User: What is the target, and where does the binder sit?

Reply: It is a YchJ family protein from Thiomicrospira, possibly a single domain. The site spans an acidic loop and neighbouring strands bearing aromatic, nonpolar and charged side chains. Every structure and binding effect discussed here is computed, not measured.

User: Here is the target: MLNSNNSLPKSSKGCACTSGKKYSDCCQPLHNKTQPALTAEALMRSRFSGFCLGLTDYLLKSWCDTTRPNDLDLTDQPNWLKLVIYQTHMGLEKHAIGTVEFGAFYQHGEKLEEMREISQFQRNSNGQWCYLSGEIIS

And the starting minibinder, our first reference: QREFRFYLSGQTISFPNPNKETAEKIKKILEERRRRALESGNPPGAHYLERVIESFEEAWRRLEEEEAQ

Predicted structure:
């Protein structure tokens, strides 16, 4: 009988940020710091997948200095299933500020629930995008 | 045997032979965790825990109604 083919890596799984790209081609370079986020949306996607993967250090380091919490406890979070970007304002490579409105979806019991947020982003002193703050609107 | 179930962090939590005292203790723990999430820079977790507490209370109320019959 032929052995099961375990030689292929399972890292080809789609990125948790639900961009449609593989993790290795989407958020992983941001998480391992081989690339900075080029836009506020890219940073936001990397933070969403960071929550999914429990990357507390990455989340704290991608926060703006003025709003970074002293610690971050991810013990109590839902099973995040998908992300939908509804709107962005500014946040492109030539901009200094940006906002992203998104819905983060999770399973709760048999229901699919949505947490909707408007997030604010800006450049830090090194010129890199950082997460400033967010408002949960539903 | 009776089991009480609720959802937390993508898991179904269950325990046998529930009583009101145990349910109140669990609710207090959930409320404290919600407060800590909000204070520790995790408003999404606090928002989620509010939903957990609501569904916990609803499930407990239904169990009590079934036992009253």
């Amino acid at each position: 009988m032929l052995n099961s083919n375990n030689s292929l890596p399972k890292s080809s799984k789609g990125c948790a940020c639900t961009s449609g790209k593989k993790y290795s081609d989407c958020c992983q370079p941001l998480h391992n710091k081989t690339q900075p986020a080029l836009t506020a949306e890219a940073l936001m996607r990397s933070r969403f997948s960071g929550f999914c993967l429990g990357l507390t250090d990455y989340l704290l380091k991608s926060w703006c200095d003025t709003t970074r919490p002293n610690d971050l406890d991810l013990t109590d979070q839902p099973n995040w299933l998908k992300l939908v970007i509804y709107q962005t304002h500014m946040g492109l490579e030539k901009h200094a500020i940006g906002t992203v409105e998104f819905g983060a979806f999770y399973q709760h019991g048999e229901k699919l629930e949505e947490m909707r947020e408007i997030s604010q982003f800006q450049r830090n002193s090194n010129g890199q995008w950082c997460y400033l703050s967010g408002e949960i609107i539903s | 045997q009776r089991e009480f179930r609720f959802y937390l962090s993508g898991q179904t939590i269950s325990f046998p032979n529930p009583n009101k005292e145990t349910a109140e203790k669990i609710k207090k723990i959930l409320e404290e965790r919600r407060r800590r999430a909000l204070e520790s820079g995790n408003p999404p977790g606090a928002h989620y825990l509010e939903r957990v507490i609501e569904s916990f209370e609803e499930a407990w109320r239904r169990l009590e109604e079934e036992e009253a019959q």

Binder L49, in helix 2, rests against target D76. What is your verdict on L49F?

Reply: Unfavourable; predicted binding goes down. No reliable pose emerges, perhaps because the ring is too bulky here.

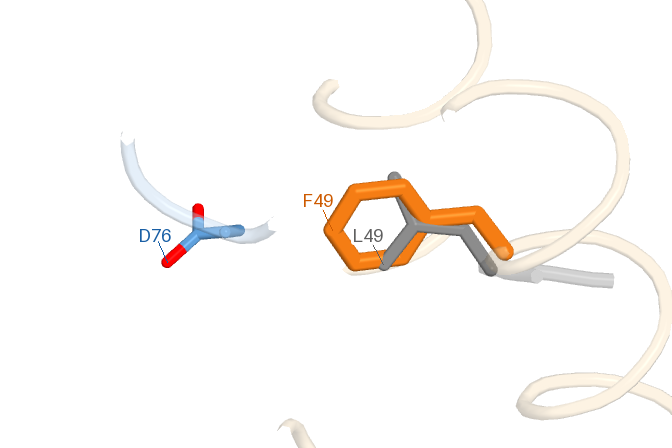
L49F near target D76, with the old side chain gray, the new one orange and target residues blue. Only one of the repeated predictions is pictured each time, with dashes for its possible hydrogen bonds; the text goes by what most predictions agree on, which may be fewer bonds.

User: Binder S40, in helix 1, only grazes the target's acidic loop. Is binding lower or higher after S40R?

Reply: Higher, by prediction. R40 forms salt bridges with target D71 and D73, plus a backbone hydrogen bond with D73, which binder R36 now pairs with too. A long, positive side chain seems to suit these carboxylates. This becomes the reference.

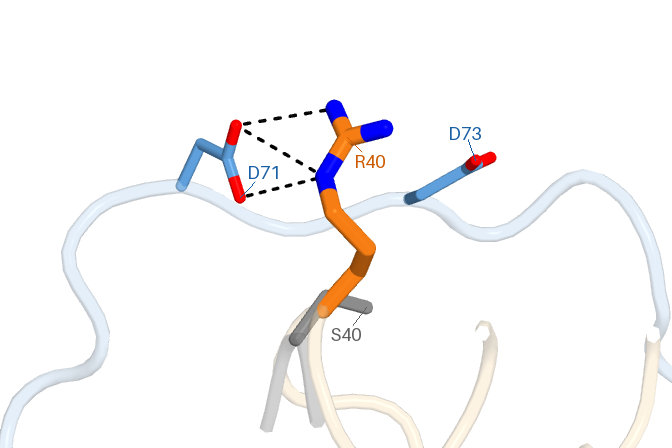
S40R with target D71 and D73.

User: Would R40L, replacing that bridging arginine, lose grip on the target?

Reply: Yes, its modelled grip loosens. Leucine touches target D73 but cannot form salt bridges, suggesting that charge matters beyond mere bulk.

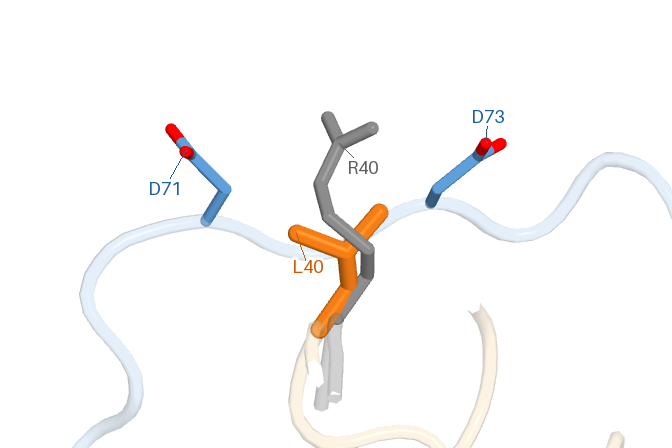
R40L with target D71 and D73.

User: Binder G41, in the loop between the helices, brushes target W63, P69, D71 and L72. How do you judge G41Q?

Reply: Unfavourable; computed binding falls. Glutamine reaches target P69, but binder R36 and R40 each lose a bond to D73. The turn may need glycine's flexibility.

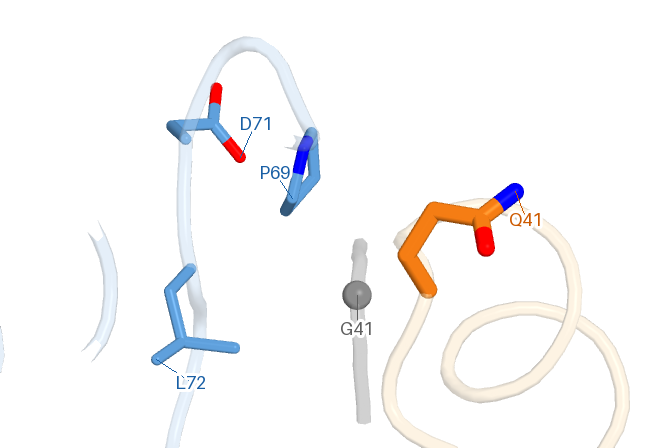
G41Q with target P69, D71 and L72.

User: In helix 2, binder G45 skims target D76 and Q77, while Y48 lies against Q77, P78 and Y106. Is binding lower or higher after G41D+G45A+Y48F?

Reply: Much lower, in the prediction. A45 meets target D76 and F48 keeps tyrosine's partners, but D41 finds no stable contact and several bonds to the acidic loop disappear. Charge repulsion is plausible, though no substitution can be singled out.

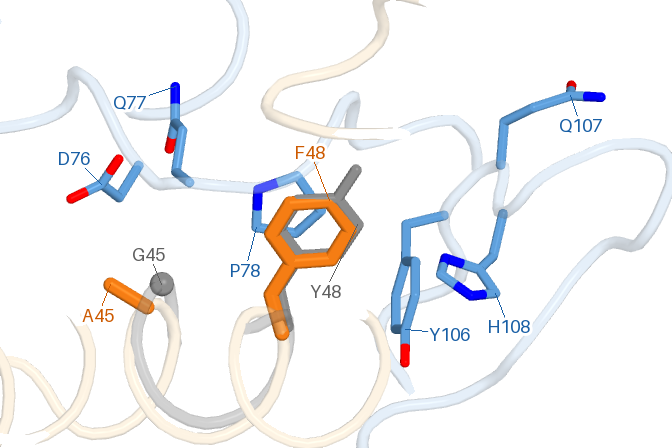
Y48F and G45A with target D76, Q77, P78 and Y106 to H108.

User: Binder R51, in helix 2, pairs with target E113, while R40 and L49 hold the acidic loop. Would R40K+L49K+R51W lose grip?

Reply: Yes, its predicted grip loosens sharply, with no dependable pose. Three contacts change together, so the cause stays unclear.

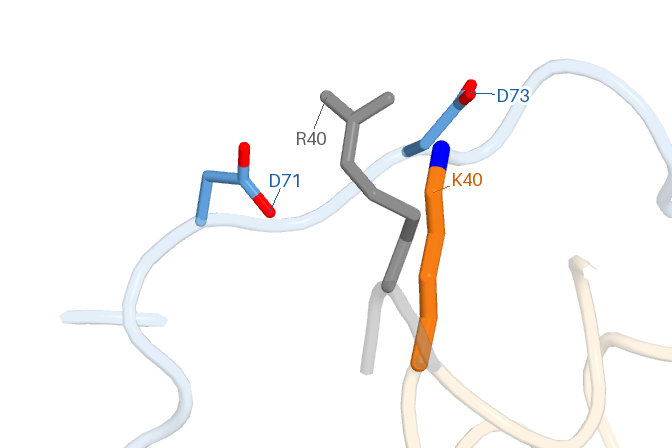
R40K with target D71 and D73, the variant overlaid on the earlier pose.

User: What is your verdict on L49I, at the leucine touching target D76?

Reply: Neutral; predicted binding is flat. Isoleucine keeps that contact, presumably because it matches leucine's size and character. The reference keeps leucine.

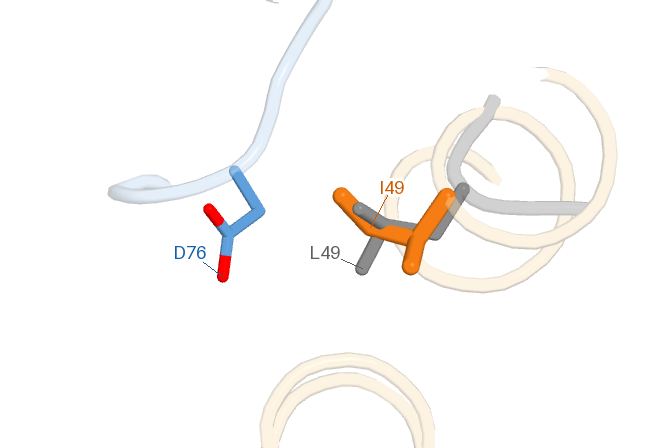
L49I with target D76.

User: Binder R33, in helix 1, leans on target D76 and forms a salt bridge with it. Is binding lower or higher after R33Q?

Reply: Far lower, as modelled, and the pose becomes uncertain. Glutamine is shorter and neutral, so the missing bridge is the likely cause.

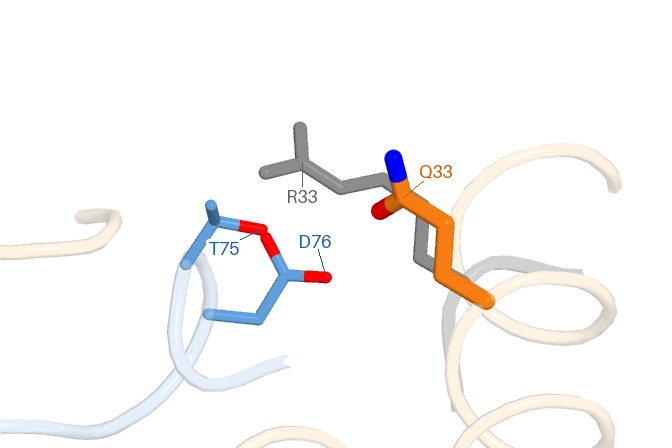
R33Q with target T75 and D76.

User: Binder loop residue N42 hydrogen-bonds to the backbone of target D73 and D76. Would N42Y lose grip?

Reply: No, its expected grip stays about the same. Tyrosine nestles against target F51, L72, L74 and Q77, and that packing may offset the lost hydrogen bonds. The reference stands.

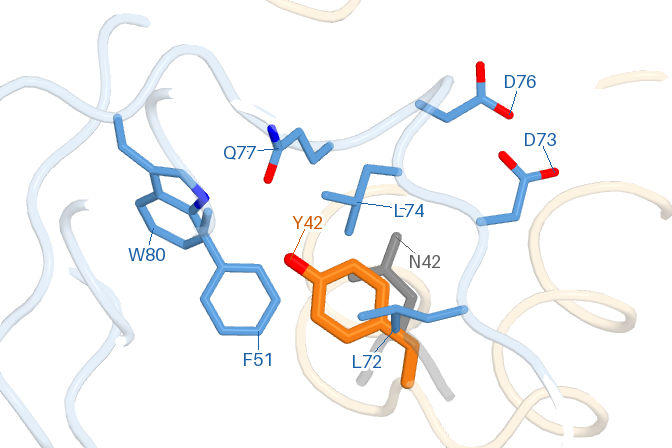
N42Y with target F51, L72 to L74, D76, Q77 and W80.

User: In helix 2, binder P43 barely reaches target I136, G45 skims D76 and Q77, and H47 touches M115 and I136 while bonding to S138's backbone. How do you judge P43K+G45R+H47Y?

Reply: Favourable; predicted binding goes up. K43 bonds to the backbone of target G134, and R45 forms salt bridges with D73 and D76. Y47 covers target Y106, M115 and I136 and bonds to E114's backbone. Loop and strands both gain partners, though the credit cannot be divided. All three substitutions enter the reference.

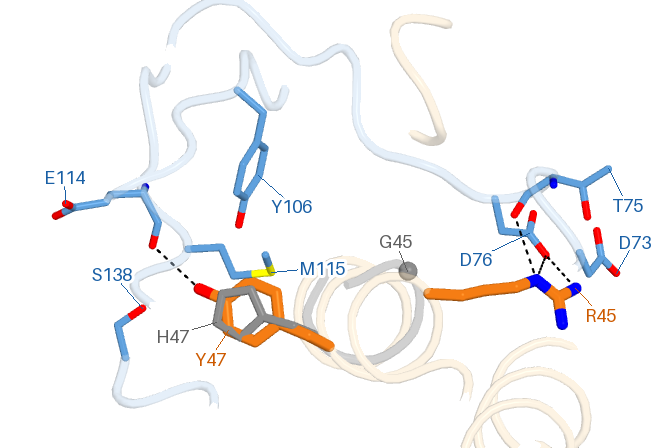
H47Y and G45R with target D73, T75, D76, Y106, E114, M115 and S138.

User: Binder R34, in helix 1, has no lasting target contact. Is binding lower or higher after R34H?

Reply: Neither; the prediction is essentially unchanged. Histidine makes no lasting contact either, which probably explains it. The reference keeps R34.

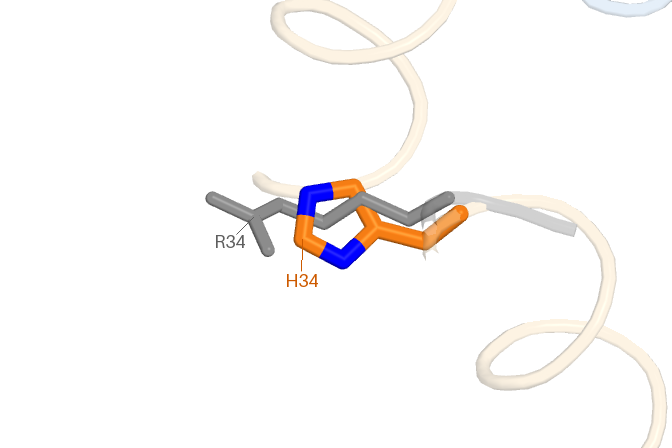
R34H, with no target residue close enough to draw.

User: Binder R33 and R45 now both pair with target D76. Would R33Q lose grip in this setting?

Reply: Yes, its computed grip loosens greatly. Q33 has no steady partner, and binder R45 and Y48 lose packing against target D76. R45 apparently cannot stand in for R33.

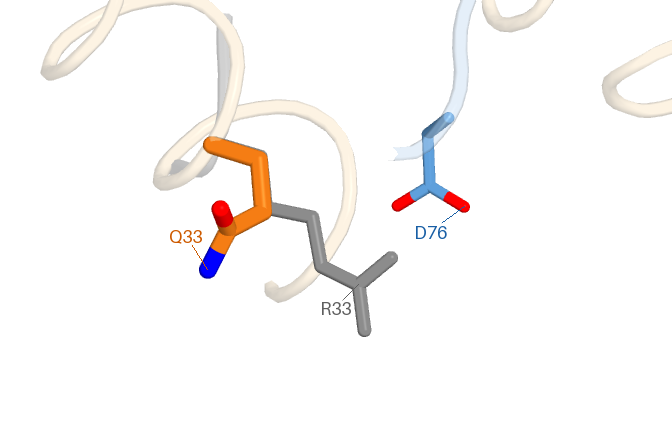
R33Q with target D76.

User: Binder L8, in the first strand, grazes target D76, L49 rests on it, and R51 touches H108 and pairs with E113. What is your verdict on L8F+L49Y+R51A?

Reply: Strongly unfavourable; predicted binding drops, leaving no trustworthy pose. A ring at 49 echoes L49F, but the other substitutions may contribute.

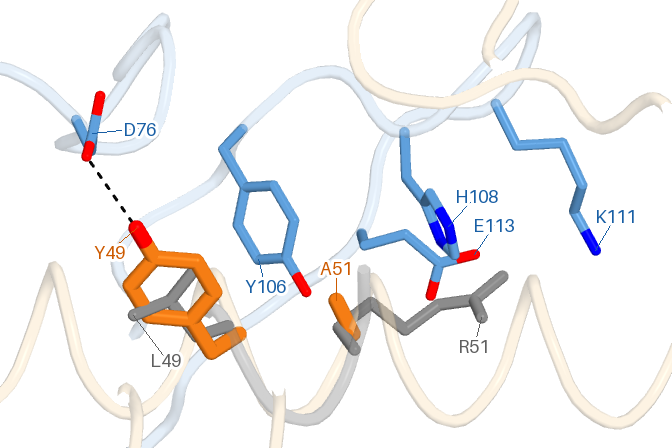
R51A and L49Y with target D76, Y106, H108, K111 and E113.

User: Binder K43 bonds to the backbone of target G134. Is binding lower or higher after K43R?

Reply: Lower, by prediction. Arginine keeps that bond and adds a salt bridge with target E117 and a hydrogen bond to Y131, so the contacts do not explain the decline.

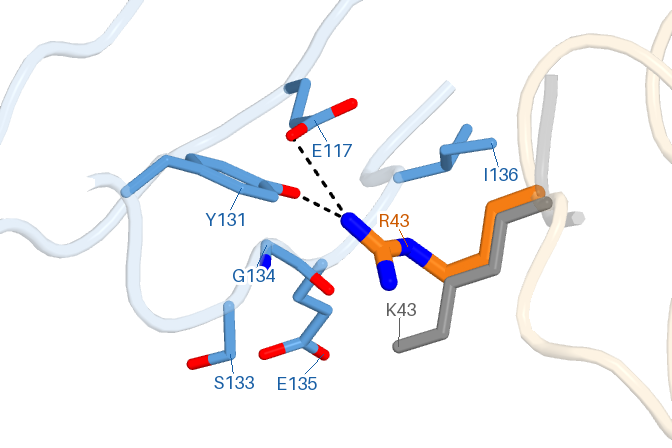
K43R with target E117, Y131 and S133 to I136.

User: Binder V52, in helix 2, only brushes target H108. Would V52P lose grip?

Reply: Yes, its modelled grip loosens severely, and no convincing pose remains. Proline lacks a backbone amide hydrogen and probably disrupts the helix that carries much of the interface.

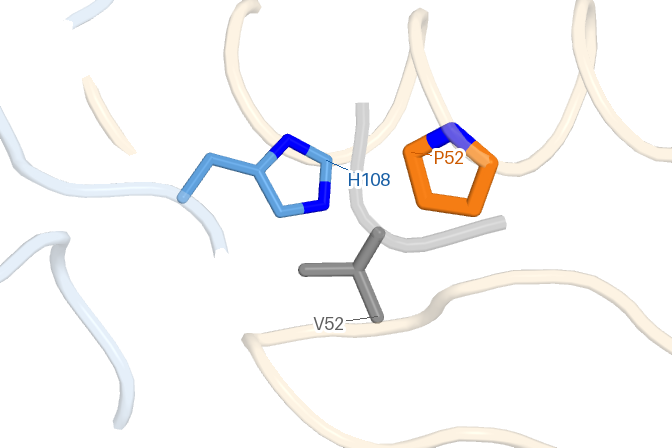
V52P with target H108.

User: Binder P44, early in helix 2, lightly touches target F51, Q77, M115 and I136. How do you judge P44V?

Reply: Favourable; computed binding rises. Valine settles against target F51, W80 and M115, and binder Y47 gains a hydrogen bond to target Y106. The branched side chain seems to fill this nonpolar patch better. This becomes the reference.

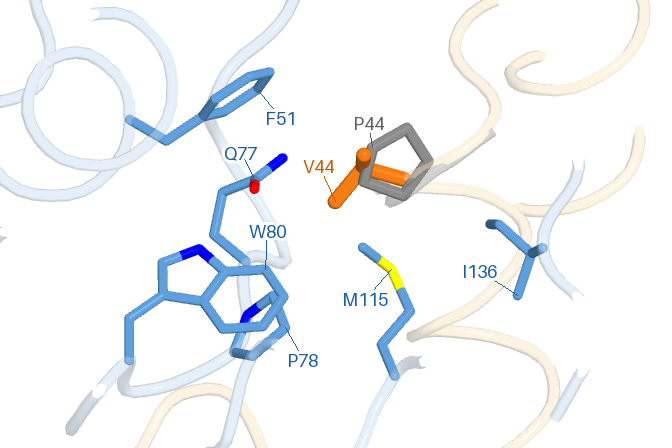
P44V with target F51, Q77, P78, W80, M115 and I136.

User: Binder R45 pairs with target D73 and D76 and hydrogen-bonds to T75. Is binding lower or higher after R45F?

Reply: Lower, as predicted. Phenylalanine lies against target D76 and Q77 without those polar bonds, and binder Y47 loses hold of target Y106 and E114. This suggests R45 contributes to the earlier triple substitution's gain.

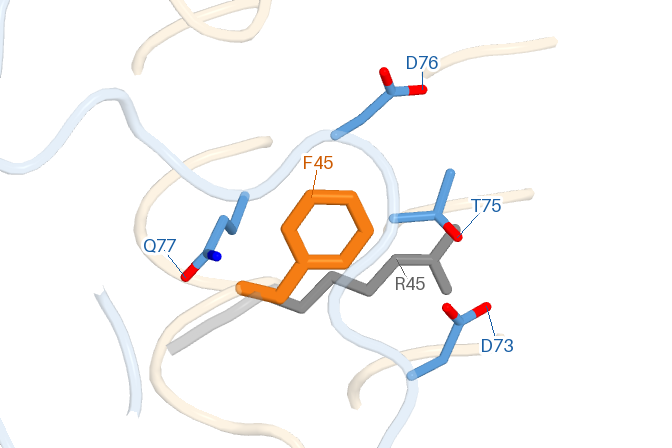
R45F with target D73, T75, D76 and Q77.

User: Binder I26, in helix 1, makes no steady target contact. Would I26V lose grip?

Reply: No, its expected grip stays about the same. Valine also has no target partner, and the fold presumably tolerates the trim. The reference is unchanged.

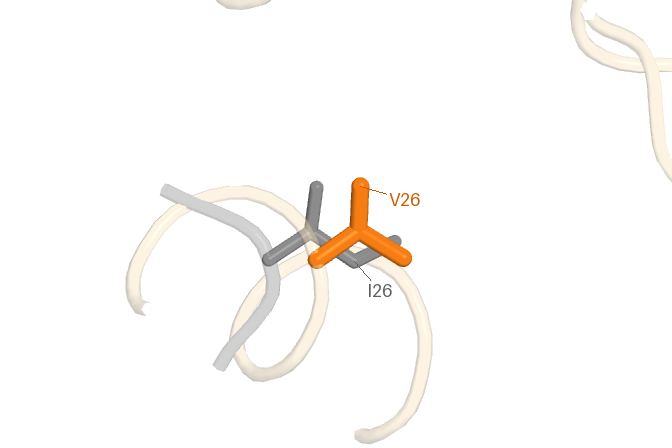
I26V, with no target residue near enough to show.

User: Binder R33 pairs with target D76, Y47 contacts Y106, E114, M115 and I136, and S55 in helix 2 bonds to H108. What is your verdict on R33A+Y47L+S55H?

Reply: Strongly unfavourable; predicted binding falls. A33 has no stable contact, L47 keeps only target M115 and I136, and H55 touches H108 and bonds to E113. Losing R33 could suffice, judging from R33Q, but the effects are not separated.

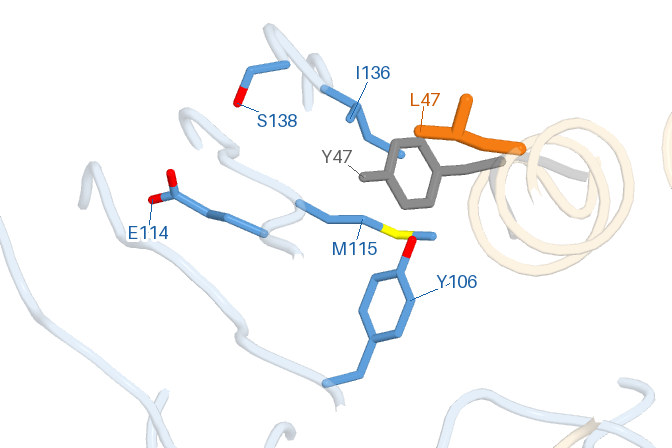
Y47L with target Y106, E114, M115, I136 and S138.

User: Which design is best overall?

Reply: The one carrying S40R+P43K+P44V+G45R+H47Y, predicted to bind far better than the start, with a confidently modelled interface: QREFRFYLSGQTISFPNPNKETAEKIKKILEERRRRALERGNKVRAYYLERVIESFEEAWRRLEEEEAQ

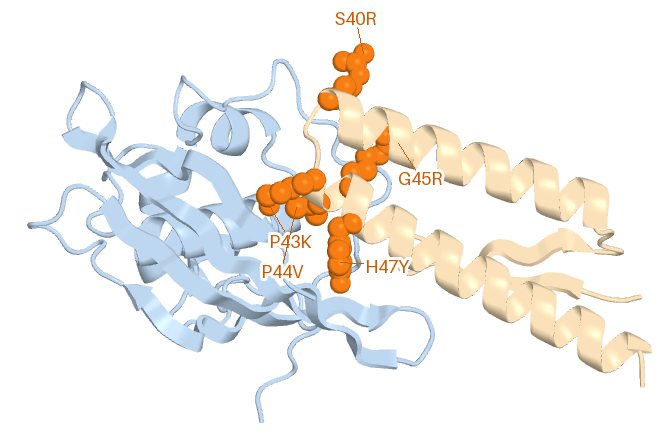
The final complex, with the target pale blue, the binder pale orange and side chains that differ from the start as orange spheres.

User: What does this target want from a binder?

Reply: The predictions favour arginines at binder positions 33, 40 and 45, facing target D71, D73 and D76, with R33 especially sensitive to replacement. They favour valine at 44 against target F51, W80 and M115, lysine over arginine at 43, and leucine or isoleucine at 49. Binder tyrosines 47 and 48 cover the area around target Y106, although neither is tested alone.

The predictions argue against neutralising those three arginines, putting a ring at 49, replacing glycine 41 or placing proline within helix 2 at 52.